# A nanobody against the UPF0102 protein GX604_01360

The starting design is a 113-residue nanobody modelled across a helix and a neighbouring strand of its target, the UPF0102 protein GX604_01360 from an Actinomycetes bacterium.

Target sequence: MKVTSTSKGRLAEDVALLHVENLGWEVLATRFHTPAGEVDILAWDQGCLVVIEVKARSGVRYGEGLEAVGPRKVRRLLGAAAYWLAGLERPPVMGVRLDVIVVELDTNSPRLLRHLRDVLAA

Starting nanobody: DVQLQASGGGSVQAGGSLRLSCVASQNIDSFSSMGWYRQVPGSQRERVALIGYGLTIYAGSVEGRFTISRDNAKNSIYLQMNNLKPEDSAVYYCRALDNGVYWGQGTQVTVSS

Folding the sequences together gives this model.
């Protein structure tokens, strides 16, 4: 069966979501839409709100920073996270961070390639 | 606005089987995942089984004995629980996940020696 681009996105999110669940984090929302942007996964890790960007990779790609999230995307992701935070009585004790999960979609099975934690930290 | 109705709990002797059902008030194709959690009084809710778009995961303590499944036509997920043990006794909750988290009411499972 051929995998469409929509199916590839769902498969990548499936792998990423189950990975996050296996870490024991509390998943708060997926495909969280706001006027500022959309967050693929929002999760709670011991007092920290984790904004998770899922990147799907199919085929062979070399020489690019596929894990990178540009400044404009960062602004949109954090802006979207602010909508979630507006519903809280208190801000997260351990703050907010951005993680990137890269999933490889090949012809056999999707798999986790990399989980980059706190990509905005120096 | 999402309602989840869990059922199928009851009392059974160790080694027995039960099948839990959870019916959603909407089409379950839209959820990123659904799953089963359980809670013993005084403890935190623990994950039992999850089903996503095409992948499933299980708690180690139930793997090989429990099976989660989905019937999109009936807007339902199920948990087939075989070879039940007294430590499986708990209130079982259905959860759905999309742009928010939704919980059903619990259904009691009691396994006696």
């Amino acid at each position: 069966m051929k995998v469409t681009s929509t199916s590839k996105g769902r498969l990548a999110e499936d792998v990423a979501l189950l990975h996050v669940e296996n870490l024991g984090w509390e998943v708060l929302a997926t495909r969280f839409h706001t006027p500022a942007g959309e967050v693929d996964i929002l999760a709670w890790d011991q007092g920290c709100l984790v904004v998770i960007e899922v990147k799907a990779r199919s085929g062979v790609r070399y020489g690019e920073g596929l894990e990178a999230v540009g400044p404009r995307k960062v602004r949109r992701l954090l802006g979207a996270a602010a909508y979630w935070l507006a519903g809280l009585e208190r801000p997260p004790v351990m703050g907010v961070r951005l993680d990137v999960i890269v999933v490889e979609l090949d012809t056999n099975s999707p798999r986790l390639l990399r989980h980059l934690r706190d990509v905005l930290a120096a | 606005d999402v309602q989840l109705q869990a059922s199928g709990g009851g009392s059974v002797q160790a080694g027995g089987s039960l099948r839990l059902s959870c019916v959603a008030s909407q089409n379950i194709d839209s959820f990123s995942s659904m799953g089963w959690y359980r809670q013993v009084p005084g403890s935190q809710r623990e994950r039992v089984a999850l089903i996503g778009y095409g992948l499933t995961i299980y708690a180690g303590s139930v793997e090989g004995r429990f099976t989660i499944s989905r019937d999109n036509a009936k807007n339902s997920i199920y948990l087939q629980m075989n070879n039940l043990k007294p430590e499986d006794s708990a209130v079982y909750y259905c959860r759905a996940l999309d742009n928010g988290v939704y919980w059903g009411q619990g259904t009691q499972v009691t396994v006696s020696s």

Numbering runs sequentially along each chain, not by an antibody scheme. Structures and effects on binding are all computed, not measured.

The binder's CDR2 lies along the target helix, against R10, L11, D14, V15 and L18. Further along, binder R47 and R95 meet target E21. CDR3 runs beside the target strand, pairing backbones with T30, while CDR1 reaches target T30 and R31. Each variant is compared with the baseline, the best design so far.

## 1. L55R

Introducing L55R is predicted to lower binding. In CDR2, L55 rests against target D14, V15 and L18, and its backbone hydrogen-bonds to D14. Arginine keeps only the L18 contact, and the pose shifts, pulling binder S32 off target T30. A long, charged side chain seems a poor fit for this largely nonpolar patch.

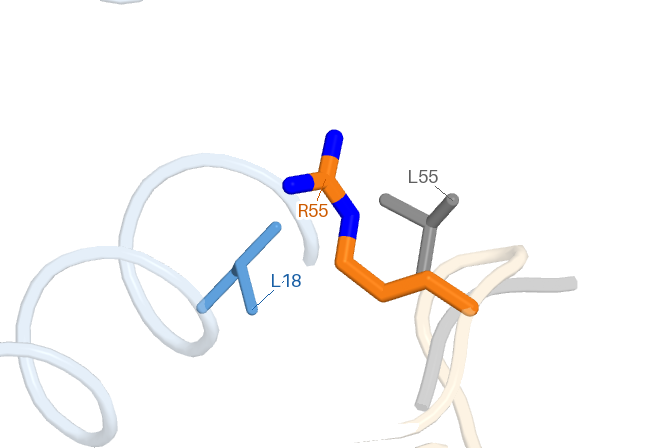
L55R beside target L18, with the old binder laid onto the new pose; the old side chain is gray, the new one orange and the target's residues blue. In every panel, a dashed line is a polar contact in that particular model; the description keeps to bonds found in a majority of the models.

## 2. Y53R

If Y53R is introduced, the computed verdict is impairment. The CDR2 tyrosine lies against target R10 and L11, with a backbone hydrogen bond to D14. Arginine gains a salt bridge to D14 but gives up those contacts and brings its positive charge close to R10. The repulsion and lost packing probably outweigh the bridge.

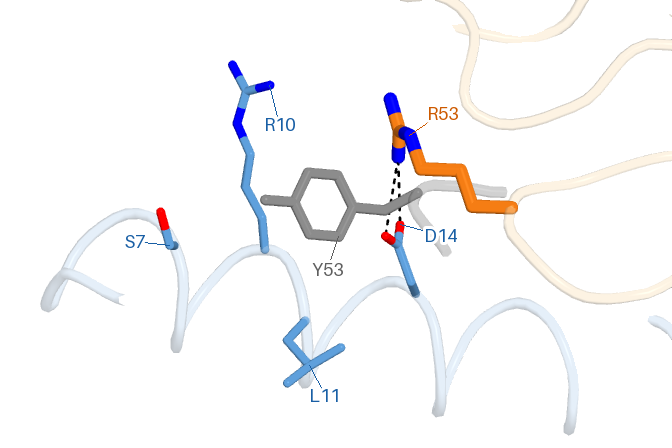
Y53R with target S7, R10, L11 and D14.

## 3. S30T

Adding S30T should make predicted binding about the same. This CDR1 residue hydrogen-bonds to target R31 through its backbone, which threonine does just as well. The starting design remains the baseline.

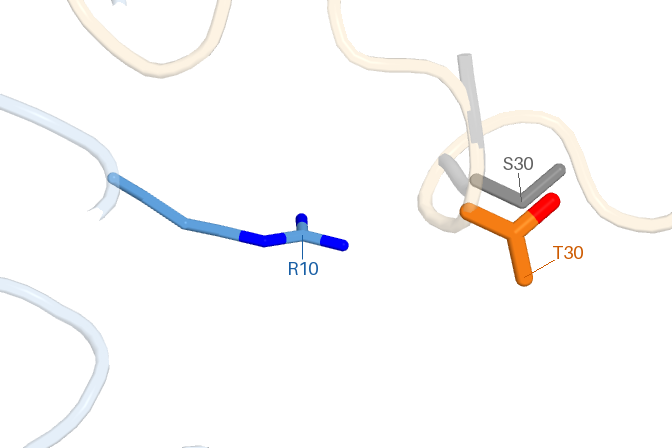
Binder mutation S30T near target R10.

## 4. Y53V

Should Y53V be adopted, the target is expected to be held more weakly. Valine keeps the R10 contact and the backbone bond to D14 but no longer reaches L11, and binder R47 and L50 lose contacts with target E21. A short, branched side chain apparently cannot cover what the ring does.

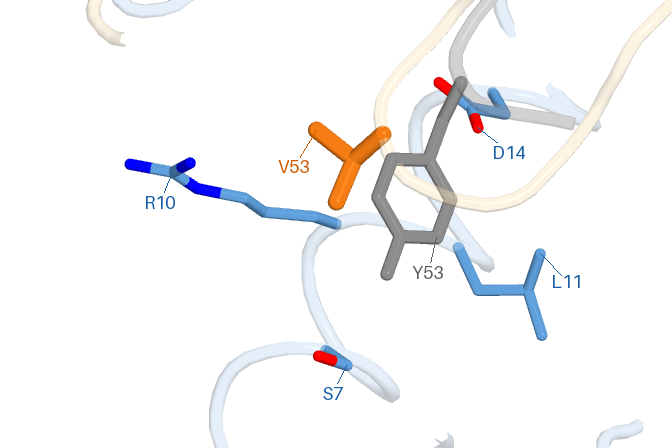
Y53V among target S7, R10, L11 and D14.

## 5. G100V

Introducing G100V lowers predicted binding sharply. This CDR3 glycine only grazes target L28 and A29, and with valine the complex can no longer be modelled reliably. The loop may need glycine's small size or backbone freedom.

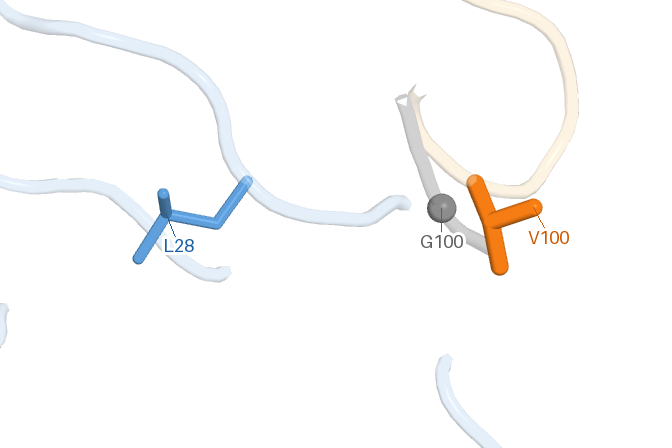
G100V next to target L28.

## 6. G52Y

With G52Y, the computed verdict is severe impairment. G52 sits in CDR2, just brushing target D14, and the variant finds no convincing pose. There is probably no room for a ring so close to the helix.

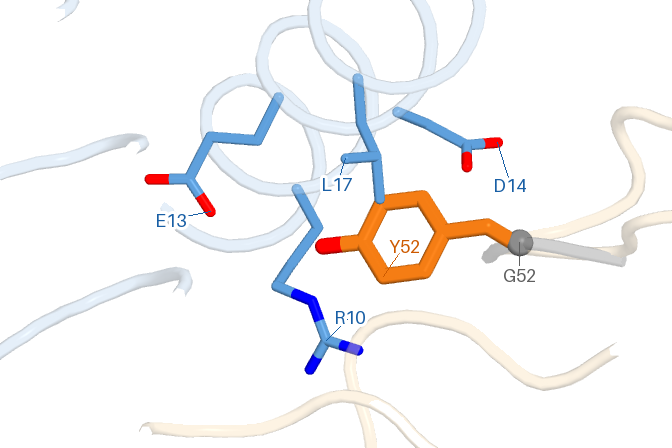
G52Y laid onto the earlier design's pose, with target R10, E13, D14 and L17.

## 7. S32N + G52E + G54Y

Adding S32N + G52E + G54Y should make modelled binding far weaker. In the baseline, S32 hydrogen-bonds to target T30 and R31, while both glycines sit by D14. No dependable pose emerges. Glutamate beside an aspartate is an obvious suspect, but the three effects cannot be separated.

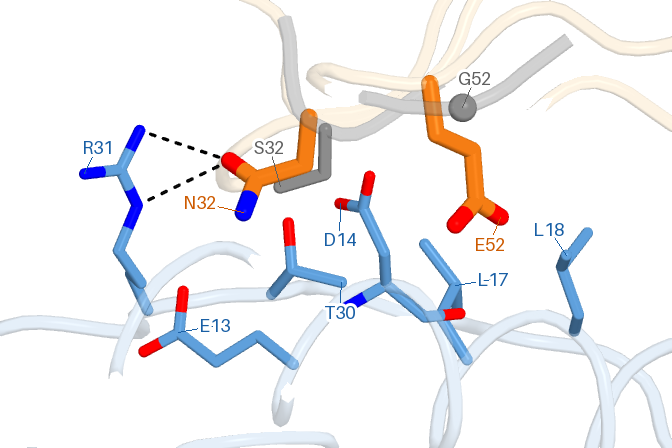
S32N and G52E with target E13, D14, L17, L18, T30 and R31.

## 8. V101I

Should V101I be adopted, the predicted hold on the target is far weaker. V101, in CDR3, leans on target L28. Isoleucine adds just one carbon, yet the pose becomes uncertain, and the contacts do not explain so large an effect.

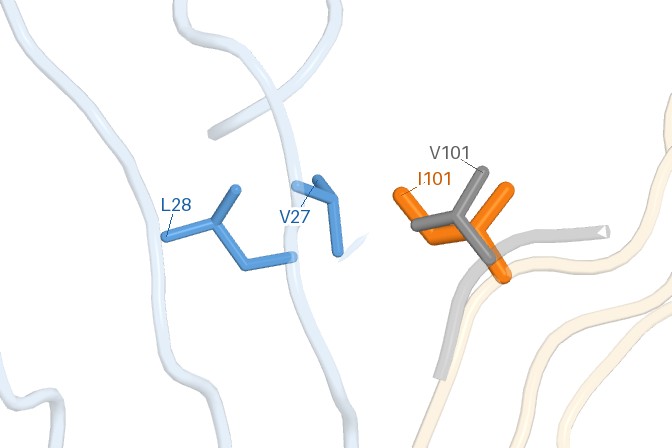
V101I beside target V27 and L28.

## 9. L97E

Introducing L97E is expected to lower binding drastically. L97 of CDR3 nestles among target L17, V27, A29 and T30, where helix meets strand. Glutamate yields no trustworthy pose, plausibly because it would bury a charge in a mostly hydrophobic site.

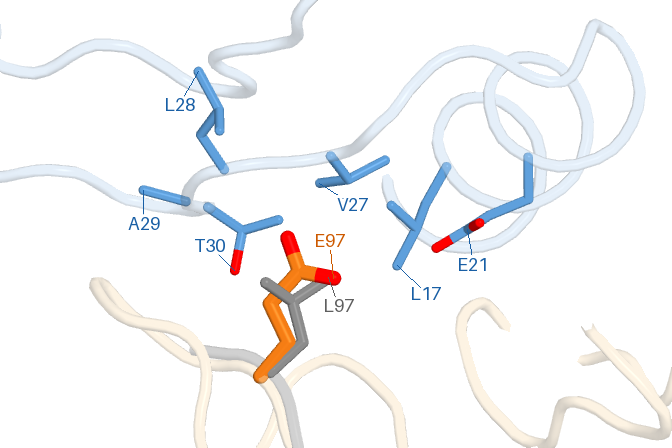
L97E laid onto the earlier design's pose, with target L17, E21, V27, L28, A29 and T30.

## 10. G54V

If G54V is introduced, the computed verdict is improvement. Glycine offers only a backbone hydrogen bond to target D14. Valine keeps it and adds a nonpolar contact with L11, which binder L55 now touches too. That seems to outweigh the loss of the bond from binder S32 to target R31 and of the L55 contact with V15. G54V enters the baseline.

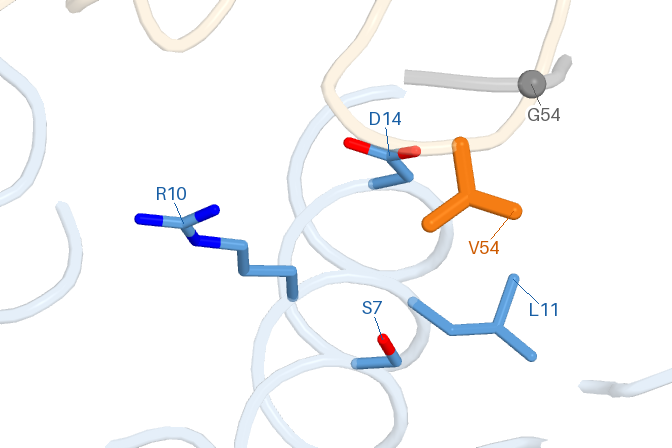
G54V with target S7, R10, L11 and D14.

## 11. S32T + Y53A + N99T

Adding S32T + Y53A + N99T should make predicted binding much weaker. Threonine preserves what S32 does at target T30. In the new baseline, Y53 lies against target R10 and E13 and hydrogen-bonds to R31; of these, alanine keeps only R10. In CDR3, N99T loses the backbone pairing with target T30 and the packing against F32. Either site could account for the drop.

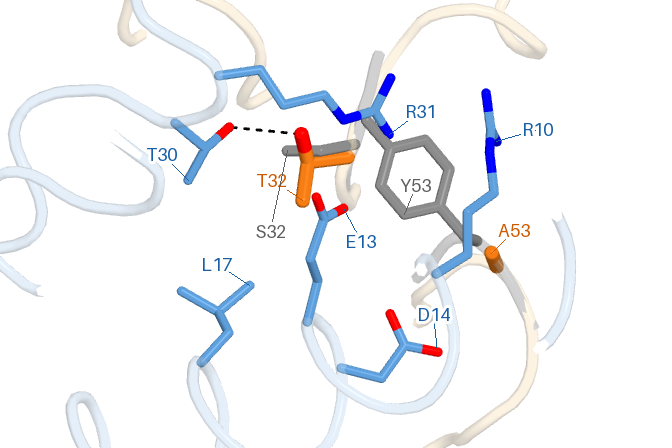
S32T and Y53A with target R10, E13, D14, L17, T30 and R31.

## 12. Y53L

Should Y53L be adopted, the target is predicted to be held more weakly. Leucine retains R10 and the backbone bond to D14 but loses E13 and R31. Hydrophobic bulk alone does not seem to be enough here.

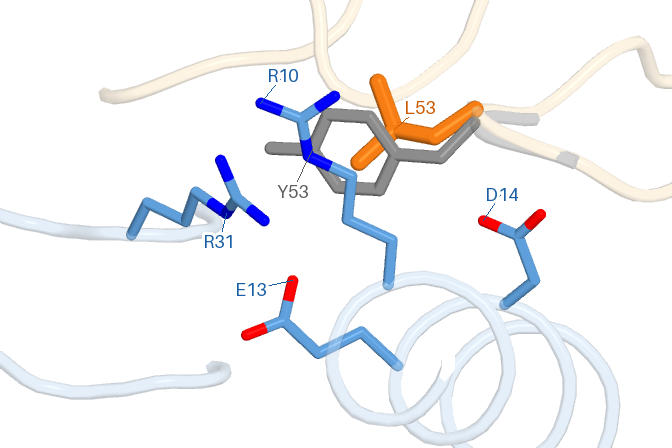
Y53L with target R10, E13, D14 and R31.

## 13. Y53F

Introducing Y53F leaves predicted binding essentially intact. Phenylalanine cannot make tyrosine's hydrogen bond to target R31, but its ring lies against both R10 and R31, and the backbone still binds D14. This suggests that the aromatic ring, well suited to arginine neighbours, matters more than the hydroxyl. The baseline keeps tyrosine.

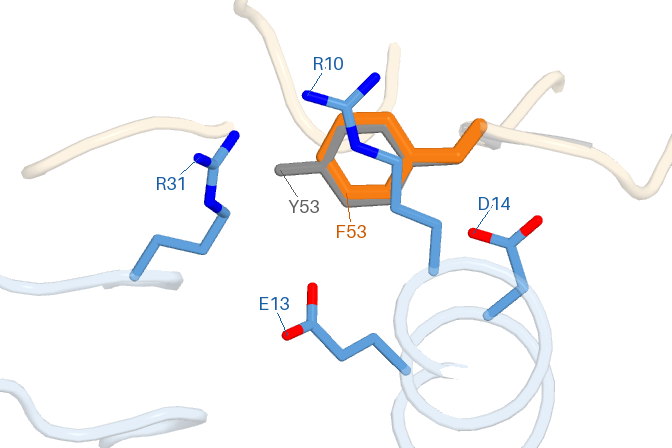
Y53F with target R10, E13, D14 and R31.

## 14. V54P + L55N + I57L

With V54P + L55N + I57L, the computed verdict is impairment. Proline still touches target L11, but positions 54 and 55 both lose their backbone bonds to D14. N55 now rests on L18, and position 57 moves from L18 to N22. Proline has no amide hydrogen to donate, which may undo the grip on D14, though its effect is not isolated.

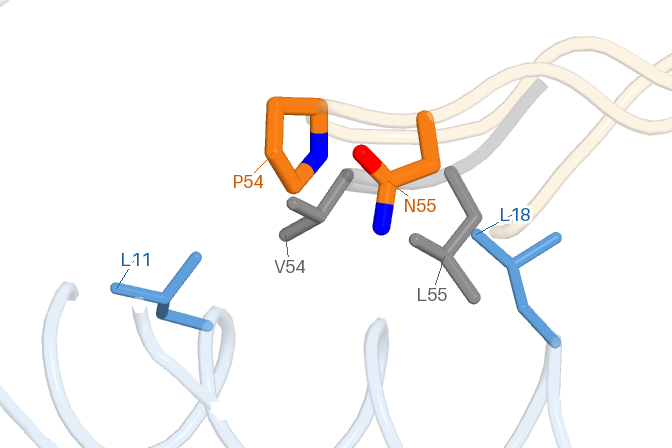
L55N and V54P with target L11 and L18, the old binder laid onto the new pose.

## 15. S33P + I57V + L97P

Adding S33P + I57V + L97P should make modelled binding far weaker. P33 in CDR1 gains contact with target L17, and V57 stays on L18. P97, however, scarcely reaches the site leucine filled, and binder S32 and D98 lose their hydrogen bonds to target T30. The damage appears to centre on CDR3, although no single mutation can be blamed.

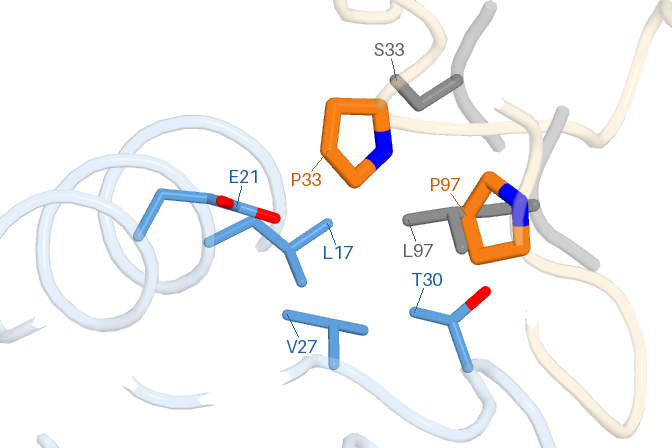
L97P and S33P with target L17, E21, V27 and T30.

## 16. G52A

Should G52A be adopted, the target is expected to be held more tightly. Like glycine, alanine only skims target D14, so direct contact does not explain the gain. Elsewhere, the backbones of binder D29 and F31 now bond to target R10, and Y53 bonds to S7, while V54 and L55 leave L11. A methyl group may steady the loop where a ring would not fit. G52A joins G54V in the baseline.

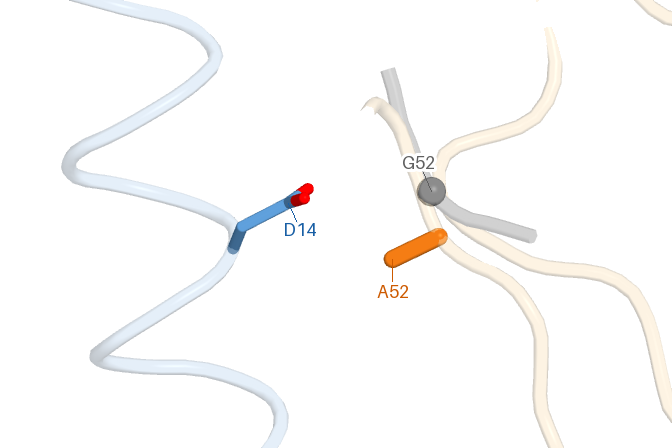
G52A beside target D14.

## 17. L55N + I57L + D98G

Introducing L55N + I57L + D98G is predicted to raise binding. N55 keeps the backbone bond to target D14, adds a side-chain bond to it and still touches L18. Position 57 trades L18 for N22, and G98 preserves the backbone bonds to target T30. Binder Y53 and V54 regain L11, though a few peripheral hydrogen bonds go.

L55N and I57L also appear in variant 14, where the backbone bonds to D14 are lost, so context seems to matter. The credit cannot be divided, and all three mutations enter the baseline.

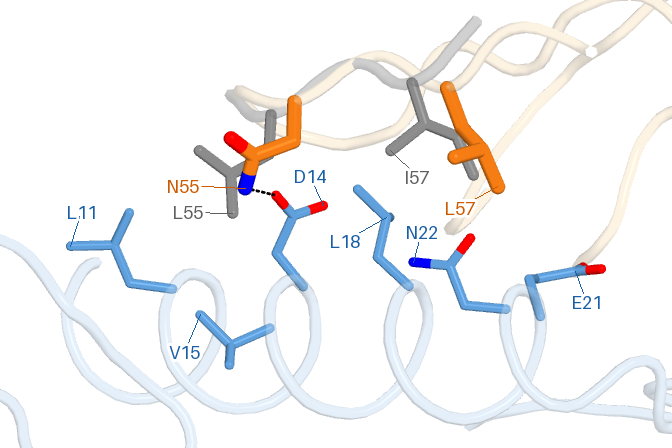
L55N and I57L with target L11, D14, V15, L18, E21 and N22.

## 18. Y53G

If Y53G is introduced, the computed verdict is impairment. Tyrosine here covers target R10, L11 and D14, whereas glycine hardly meets D14. The backbone bonds from positions 53, 54 and 55 to D14 all disappear, suggesting that the ring also helps seat its neighbours.

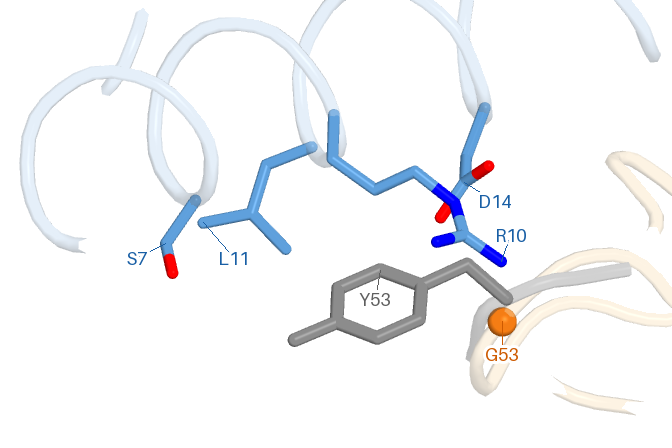
Y53G with target S7, R10, L11 and D14.

## 19. G98S

Adding G98S should make no real difference to predicted binding. Serine makes the same backbone bonds to target T30 as glycine, and as aspartate before it, so this contact seems largely independent of the side chain. The baseline keeps glycine.

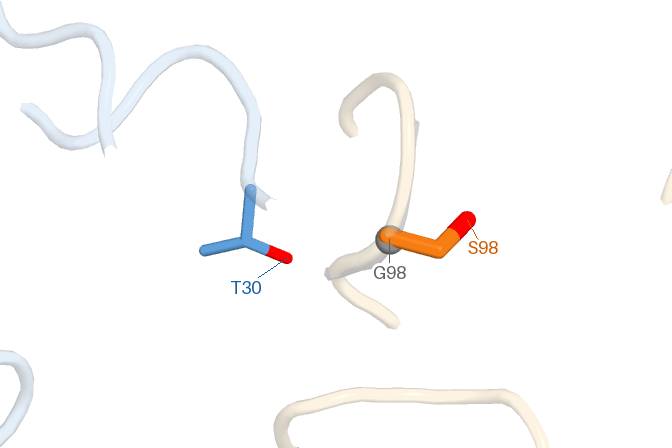
G98S beside target T30.

## What this target wants from a binder

The best design is variant 17, carrying G52A + G54V + L55N + I57L + D98G. Its interface is modelled with confidence, and its predicted binding is far better than that of the starting design.

Final nanobody: DVQLQASGGGSVQAGGSLRLSCVASQNIDSFSSMGWYRQVPGSQRERVALIAYVNTLYAGSVEGRFTISRDNAKNSIYLQMNNLKPEDSAVYYCRALGNGVYWGQGTQVTVSS

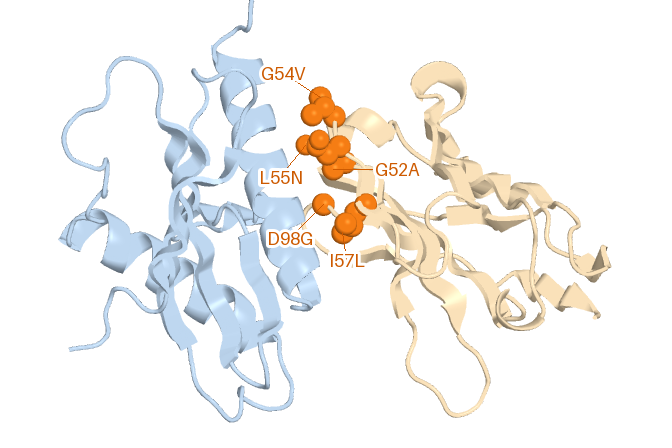
The whole final complex, with the target pale blue, the binder pale orange and side chains that differ from the start as orange spheres.

On the helix, the predictions favor a CDR2 whose backbone at positions 53 to 55 grips target D14. They favor alanine at 52, an aromatic ring at 53 against target R10, and a compact hydrophobic residue at 54 near L11. Asparagine at 55 and leucine at 57 do well in combination with A52, V54 and G98. Binder D29 forms a salt bridge with target R10, and R47 and R95 do so with E21, although none of these three is varied.

On the strand, they favor leucine at binder position 97 in the hydrophobic site around target L17, V27 and A29, with the backbone of 98 paired to target T30; glycine or serine serves there. G100 and V101 are best left alone.

The predictions argue against bulk at 52, a non-aromatic residue at 53, arginine at 55 and a buried charge at 97. Proline at 54 or 97 is also suspect, though it is seen only alongside other mutations.